Q: The target is a bacterial chorismate mutase, with this sequence: MKIEDLRIEIDAIDDELLRLLNRRAQLAIEVGTLKLAAGLPLYDPDREQRILTRLCHTNTGPLDHQAITKLFERIIQEARRIESHAAEVAGATVIREV

The starting design is an 89-residue minibinder: SKPSKEEIFEEFKKLYELVVSTVEENLEKRGGTEKDKEFVKKLRKETEELAKNIIEKNYGKSLEEQLKLFKPDLRYLIFKSVFLYLASQ

Modelled complex:
Amino acid sequence: MKIEDLRIEIDAIDDELLRLLNRRAQLAIEVGTLKLAAGLPLYDPDREQRILTRLCHTNTGPLDHQAITKLFERIIQEARRIESHAAEVAGATVIREV
Amino acid sequence: SKPSKEEIFEEFKKLYELVVSTVEENLEKRGGTEKDKEFVKKLRKETEELAKNIIEKNYGKSLEEQLKLFKPDLRYLIFKSVFLYLASQ
């Protein structure tokens, strides 16, 4: 097996990771939209902790707990940044009072 | 007497203009690009069409009843549209 064959497989996995991350972001947008429309807070640290705990428990490696935590904290952080930015632009405080 | 469709529309317009103008102001604080202006124009049209559709489908209901239908849909439309627009930038 050649290094180039492994790189081809990694590229395919990266394409799938990108697709899955964007699908996750789309679902996070839908959840955030429903929360804002209902006047619920976007930030849910208990939910975020449950995500990390579950992933670490189901993890089979070779990534360790530290790696899983760092990666998913960043994924969650980026989704949260998009949601907060959109809430600010939409004027969530004004809309809630409507 | 029972309010006309036009009277109900003017009350709905007060609401959607308030929320759309808030979006417009917030986008202008961030630079107010030509794409932002086109988005606001589209958003204003969509909120107007939402208002007209709710009034048409609910003719005969009181203003209060129609507002209870309009407000949640307006909030959803605004948040969803802003989310999708900002994600596309």
């Amino acid at each position: 097996m050649k290094i180039e064959d492994l790189r081809i497989e990694i590229d395919a996995i990266d394409d799938e990771l990108l697709r899955l991350l964007n699908r996750r972001a789309q679902l996070a947008i839908e959840v955030g939209t429903l929360k804002l429309a209902a006047g619920l807070p976007l930030y849910d640290p208990d939910r975020e902790q449950r995500i990390l705990t579950r992933l670490c428990h189901t993890n089979t490696g070779p990534l360790d707990h530290q790696a899983i935590t760092k990666l998913f904290e960043r994924i969650i952080q980026e989704a949260r940044r998009i949601e907060s930015h959109a809430a600010e632009v939409a004027g969530a405080t004004v809309i809630r009072e409507v | 007497s029972k309010p006309s469709k036009e009277e109900i529309f003017e009350e709905f317009k007060k609401l959607y203009e308030l929320v759309v103008s808030t979006v417009e102001e917030n986008l202008e604080k961030r630079g107010g690009t030509e794409k932002d202006k086109e988005f606001v124009k589209k958003l204003r049209k969509e909120t107007e069409e939402l208002a007209k559709n709710i009034i048409e489908k609910n003719y005969g209901k009181s203003l209060e009843e129609q507002l209870k239908l309009f407000k949640p849909d307006l909030r959803y439309l605004i948040f969803k549209s802003v989310f999708l627009y900002l994600a596309s930038q």

Where do the two meet?

A: The binder's first and third helices lie against a mostly helical, largely nonpolar site, spanning target residues Ile29 to Ala37 and Ile82 to Val98. The structures and binding effects described here, however plausible, are computed rather than measured.

Q: The first candidate carries Val19→Ser + Val82→Ile. Binder Val19 rests on target Ile95, and binder Val82 on target Ala86, Val89 and Ala90. What happens?

A: Predicted binding is essentially unchanged, so the starting design remains the parent sequence, the best so far on which each candidate is built. Ser19 only grazes target Val94, while Ile82 keeps valine's partners. Neither mutation's effect can be separated from the other's.

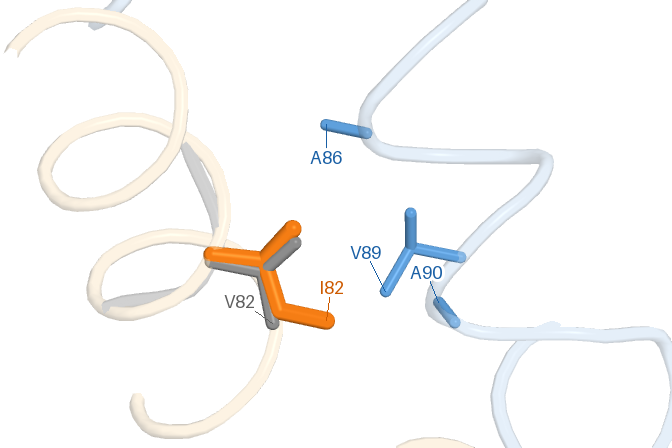
Val82→Ile beside target Ala86, Val89 and Ala90, with the old side chain gray, the new one orange and target residues blue. These views use one predicted model apiece and draw its polar contacts as dashes; a bond that most other predictions lack is treated as absent in the text.

Q: What about Asn26→Ile + Arg75→Val? Asn26 hydrogen-bonds to the target backbone at Glu88 and Val89. Arg75 does so at Ile95 and Val98, and lies against Ala37 and Ile95.

A: The pair is predicted to be very harmful, and no reliable bound arrangement emerges. Neither new side chain can form hydrogen bonds, a plausible cause, though either mutation could be responsible.

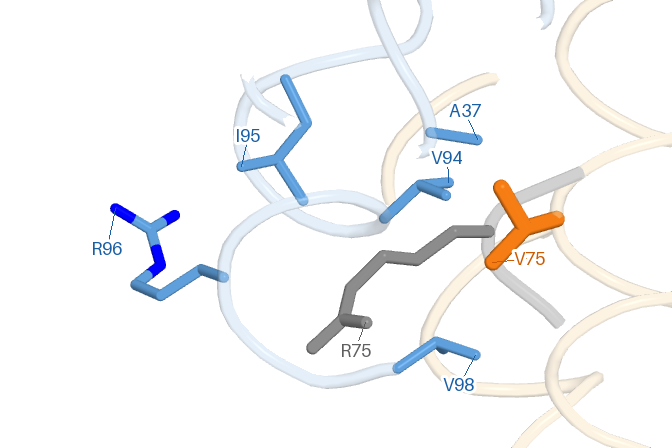
Arg75→Val with target Ala37, Ile95 and Val98.

Q: Next is Phe83→Ile + Leu86→Lys. Phe83 sits among target Ile29, Gly32, Thr33, Leu36, Ile82, Glu83 and Ala86, while Leu86 touches target His85, Ala86 and Val89.

A: Together they are predicted to be harmless, and the parent sequence stays. Ile83 retains target Ile29, Thr33 and Ala86. Lys86 still meets His85 and Val89, probably through its hydrocarbon stem, while binder Arg30 loses a hydrogen bond to His85.

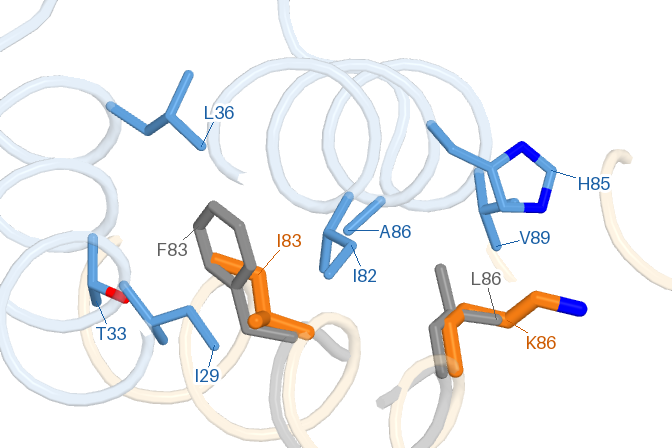
Phe83→Ile + Leu86→Lys with target Ile29, Thr33, His85, Ala86 and Val89.

Q: How does Asn26→Phe fare, replacing the amide that bonds to the backbone of target Glu88 and Val89?

A: It is predicted to diminish binding sharply, leaving the binder's placement uncertain. The ring cannot supply those hydrogen bonds and may be too bulky so near the backbone.

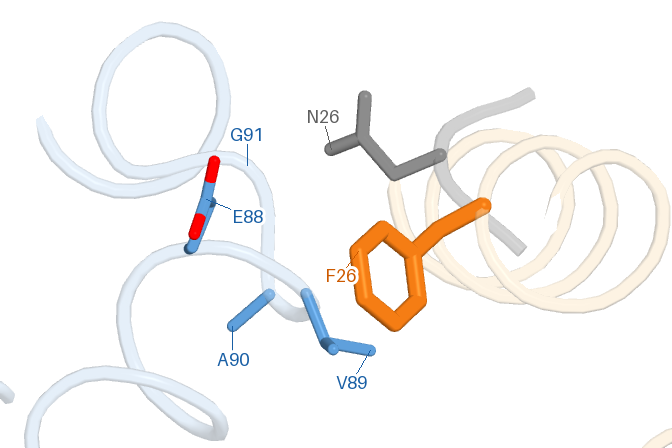
Asn26→Phe with target Glu88 and Val89.

Q: And Arg75→Asp, where arginine reaches the backbone of target Ile95 and Val98?

A: Predicted binding is reduced, with no dependable model of the complex. Aspartate is short and negative, so it presumably cannot replace a long hydrogen-bond donor facing backbone carbonyl oxygens.

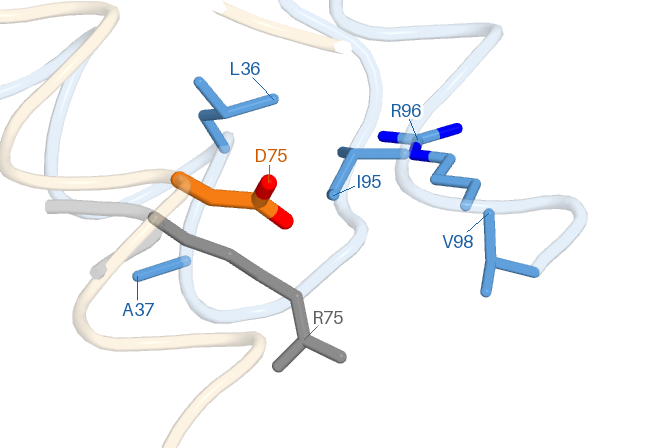
Arg75→Asp with target Ala37, Ile95 and Val98.

Q: Asn26→His puts a different polar group beside target Glu88 and Val89. What follows?

A: This is predicted to be harmful, and the binder again finds no convincing position. Histidine can donate a hydrogen bond, so polarity alone seems insufficient. Asparagine's size and geometry probably matter too.

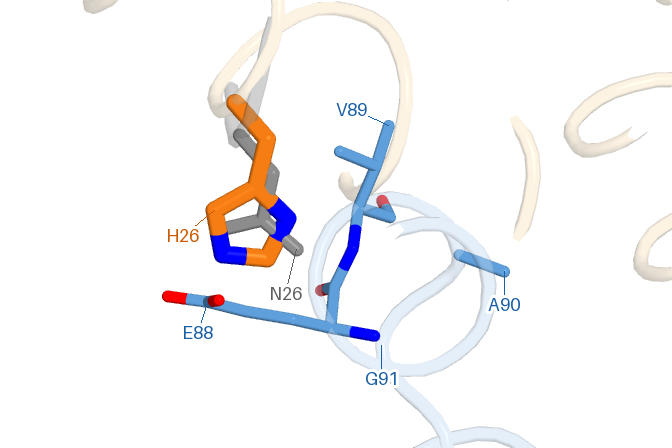
Asn26→His with target Glu88, Val89 and Ala90.

Q: Phe83→Ser removes the ring nestled between target Ile29, Thr33, Leu36 and Ala86. What is the effect?

A: Predicted binding is about the same, and the parent sequence is retained. Serine merely brushes target Ile29, Thr33 and Ala86. For all its contacts, phenylalanine apparently brings little net benefit here.

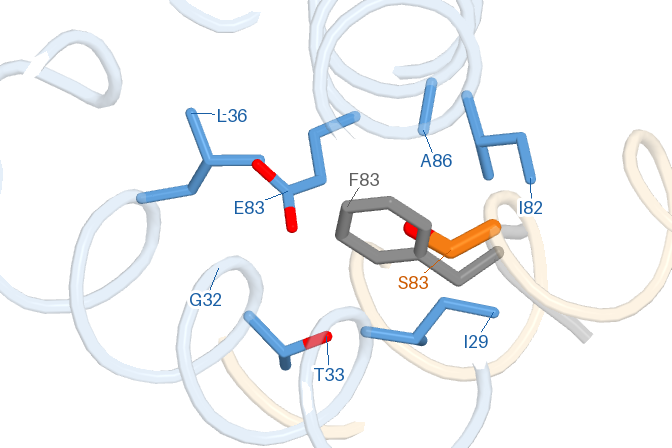
Phe83→Ser with target Ile29, Thr33, Leu36 and Ala86.

Q: Consider Asn26→Lys + Leu86→Phe. Both original residues touch target Val89, with Asn26 also bonding to the backbone and Leu86 meeting His85 and Ala86.

A: The combination is predicted to diminish binding. Lys26 touches Val89 but makes no backbone hydrogen bonds, while Phe86 keeps leucine's partners. Binder Thr22, Arg30 and Arg75 also lose some packing. The missing bonds may contribute, but this candidate cannot apportion the loss.

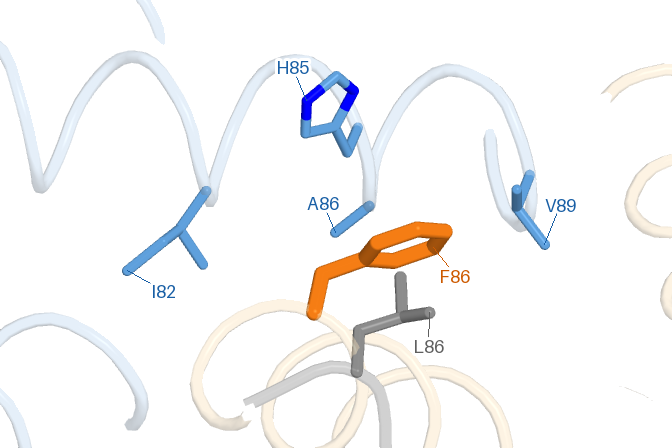
Leu86→Phe with target His85, Ala86 and Val89.

Q: What does Leu86→Phe do alone, against target His85, Ala86 and Val89?

A: Predicted binding is reduced. The ring touches Ala86 and Val89 but not His85, suggesting that a rigid aromatic group fits this helix surface less well than leucine.

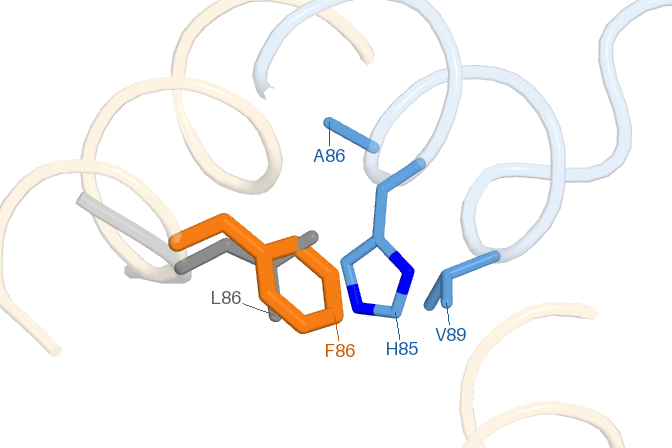
Leu86→Phe on its own, with target His85, Ala86 and Val89.

Q: Leu15→Ala shortens a side chain resting on target Val98. Does that matter?

A: It is predicted to be harmless, though not an advance on the parent sequence. Alanine hardly reaches Val98, but binder Leu18 and Val19 now touch that residue and may compensate.

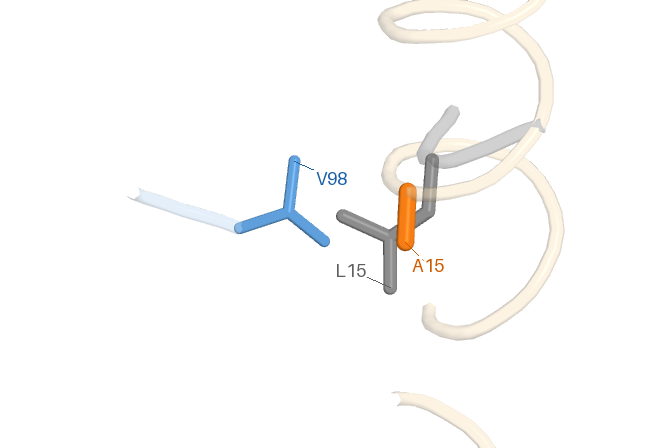
Leu15→Ala with target Val98.

Q: Phe83→His changes the ring that lies among target Ile29, Thr33, Leu36, Ile82 and Ala86. What is the outcome?

A: It is predicted to boost binding, and this candidate becomes the parent sequence. His83 touches only target Ile29 and Ala86. Elsewhere, binder Arg75 gains a hydrogen bond to the backbone of target Ala37, and binder Tyr76 settles against that residue. A smaller ring may let the helix seat better, but similar contacts appear in candidates with no predicted gain, so the explanation is incomplete.

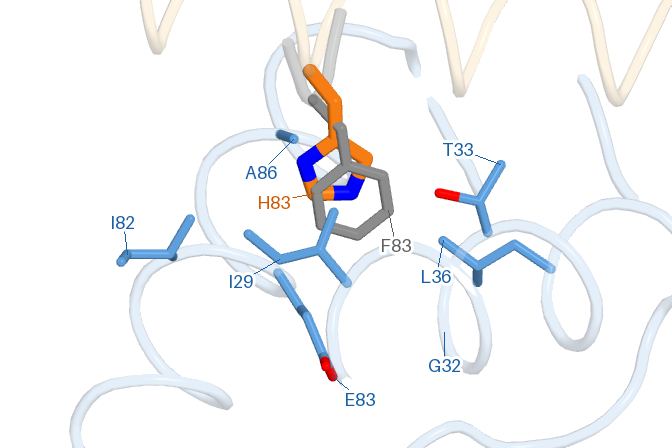
Phe83→His with target Ile29, Thr33, Leu36, Ile82 and Ala86.

Q: From there, what about His83→Asp, next to target Ile29 and Ala86?

A: Predicted binding is greatly reduced, and no trustworthy complex forms. Since serine is tolerated here, small size is an unlikely cause. A negative charge among nonpolar residues and near target Glu83 is the likelier problem.

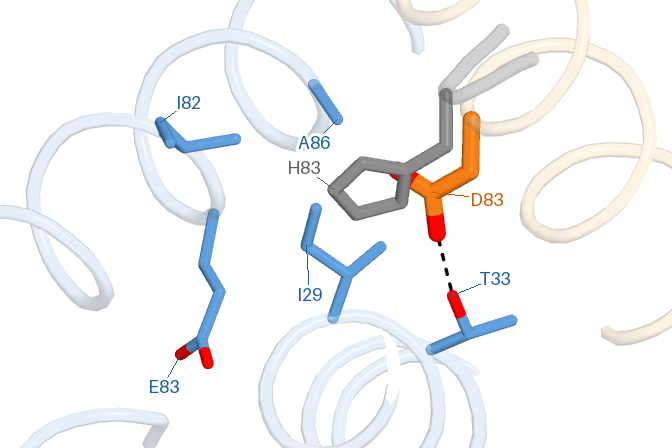
His83→Asp with target Ile29, Glu83 and Ala86.

Q: Tyr76 hydrogen-bonds to target Glu30 and covers Thr33, Leu34 and Ala37. How does Tyr76→Val compare?

A: The mutation is predicted to be harmful. Valine keeps only Thr33 and Ala37, and binder Lys80 loses its salt bridge to Glu30. Tyrosine's reach and hydroxyl probably help secure this part of the interface.

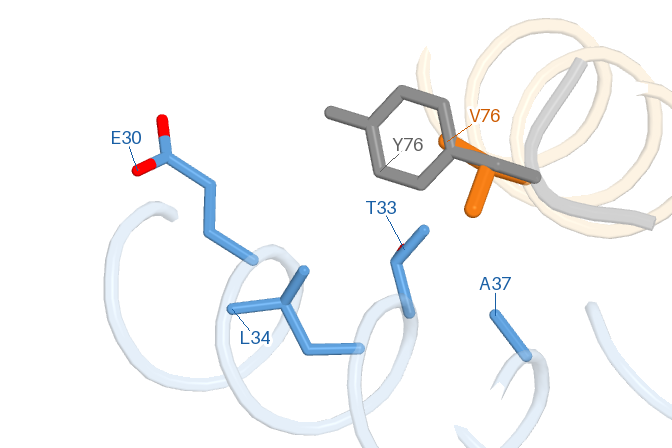
Tyr76→Val with target Glu30, Thr33, Leu34 and Ala37.

Q: Lys71 leans on target Val98. What comes of Lys71→Arg?

A: Predicted binding is effectively unchanged, and lysine stays. Arginine makes the same contact, which either long side chain can apparently provide.

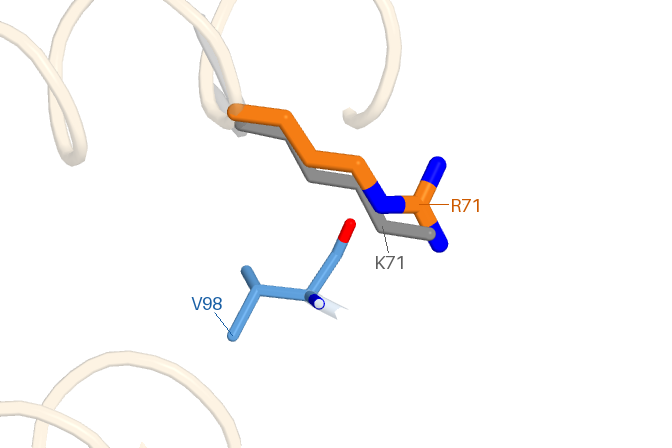
Lys71→Arg with target Val98.

Q: And Val19→Ala, where valine meets target Ile95?

A: It is predicted to diminish binding. Alanine has no lasting target contact, and binder Arg75 loses its hydrogen bond to the backbone of Ile95. Valine may support that region, although serine was tolerated alongside Ile82 in the earlier parent sequence, so the cost of a small residue seems to depend on context.

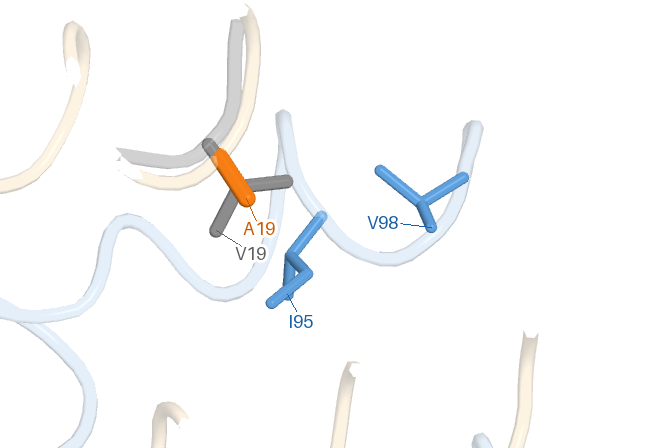
Val19→Ala with target Ile95 and Val98.

Q: Arg75 now bonds to the backbone of target Ala37, Ile95 and Val98. What does Arg75→Met do?

A: It is predicted to be very harmful. Methionine still touches Ile95 but forms none of those bonds. Binder Leu18 and Thr22 also slip off target Val94, and binder Lys71 off Val98. Length without a charged, hydrogen-bonding tip appears inadequate.

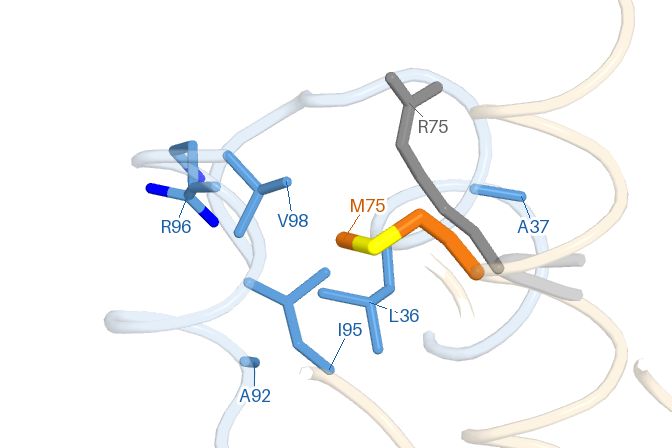
Arg75→Met with target Ala37, Ile95 and Val98.

Q: Lys80→Arg alters the residue forming a salt bridge with target Glu30. With what result?

A: Predicted binding is reduced. Arginine only skims target Glu30 and Thr33, and the bridge is gone. The charge is the same, so its larger tip probably fits the geometry less well.

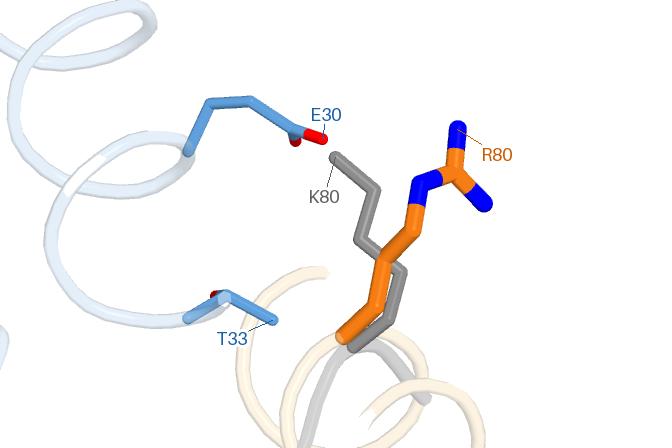
Lys80→Arg with target Glu30 and Thr33.

Q: What of Val19→Leu + Phe79→Ile? Val19 touches target Ile95, and Phe79 contacts target Leu36, Ala87, Ala90, Ala92 and Ile95.

A: The pair is predicted to be helpful, and both mutations enter the parent sequence. Leu19 spans target Val94, Ile95 and Val98. Ile79 keeps Leu36 and Ile95, trading the other partners for Thr33 and Ala37. Binder His83 also gains target Ile82, while binder Ile78 leaves Ile95. The nonpolar surfaces may mesh better, but neither mutation can be credited alone.

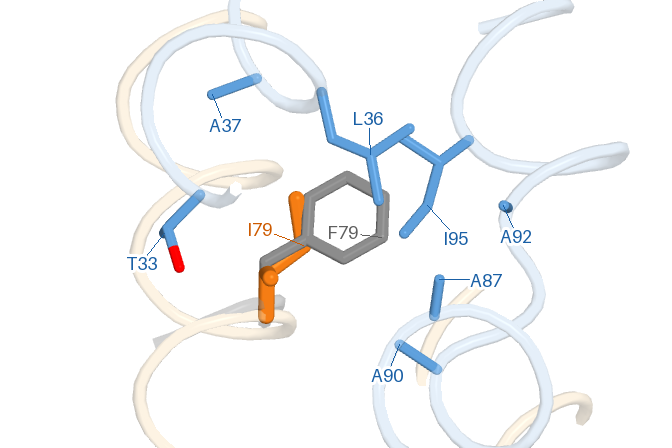
Phe79→Ile with target Thr33, Leu36, Ala37, Ala90 and Ile95.

Q: How about Arg75→Lys, given arginine's backbone bonds to target Ala37, Ile95 and Val98?

A: Predicted binding is improved, and the mutation is kept. Lysine preserves the bonds to Ile95 and Val98, loses the one to Ala37, and lies against all of these residues. Binder Arg30 gains contact with target Val89, while binder Leu15 leaves Val98. Lysine retains the positive donor that valine, aspartate and methionine lack, and its slimmer tip may fit more snugly.

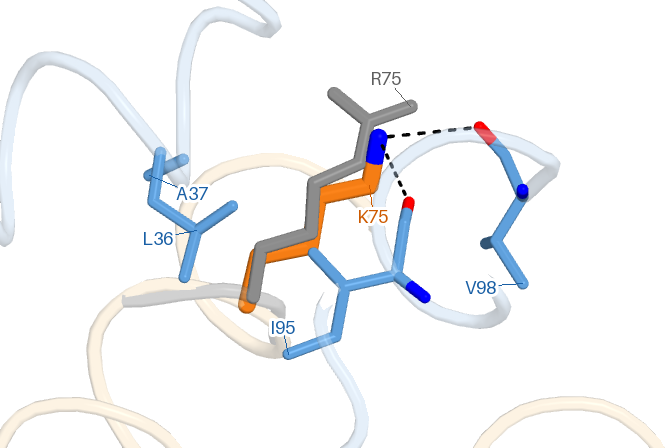
Arg75→Lys with target Leu36, Ala37, Ile95 and Val98.

Q: Which design is best overall?

A: That last candidate, which carries Val19→Leu + Arg75→Lys + Phe79→Ile + Phe83→His. Its predicted binding is greatly improved over the start, and its interface is modelled with confidence. Its sequence is: SKPSKEEIFEEFKKLYELLVSTVEENLEKRGGTEKDKEFVKKLRKETEELAKNIIEKNYGKSLEEQLKLFKPDLKYLIIKSVHLYLASQ

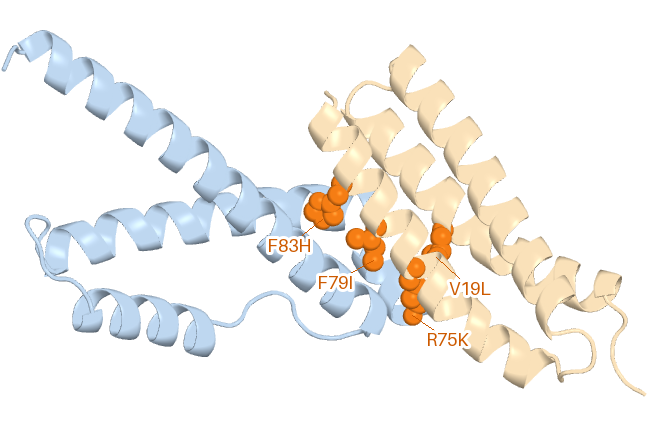
The final complex, with the target pale blue, the binder pale orange and side chains that differ from the start as orange spheres.

Q: What does this target want from a binder?

A: The predictions favor precisely placed polar groups around a nonpolar contact surface. On the binder, that means asparagine at 26 for the backbone of target Glu88 and Val89, and a long positive donor at 75, preferably lysine, for the backbone of Ile95 and Val98. Tyr76 and Lys80 together hold target Glu30.

For packing, they favor binder Leu19 paired with Ile79, covering target Val94, Ile95, Val98 and the helix around Leu36. Leucine suits position 86, and histidine does best at 83, although a small neutral residue is tolerated there. Positions 15 and 71 accept the changes tried.

They disfavor replacing Asn26, removing the donor at 75, and placing aspartate at 75 or 83. Phenylalanine at 86, alanine at 19, valine at 76 and even arginine at 80 also reduce predicted binding.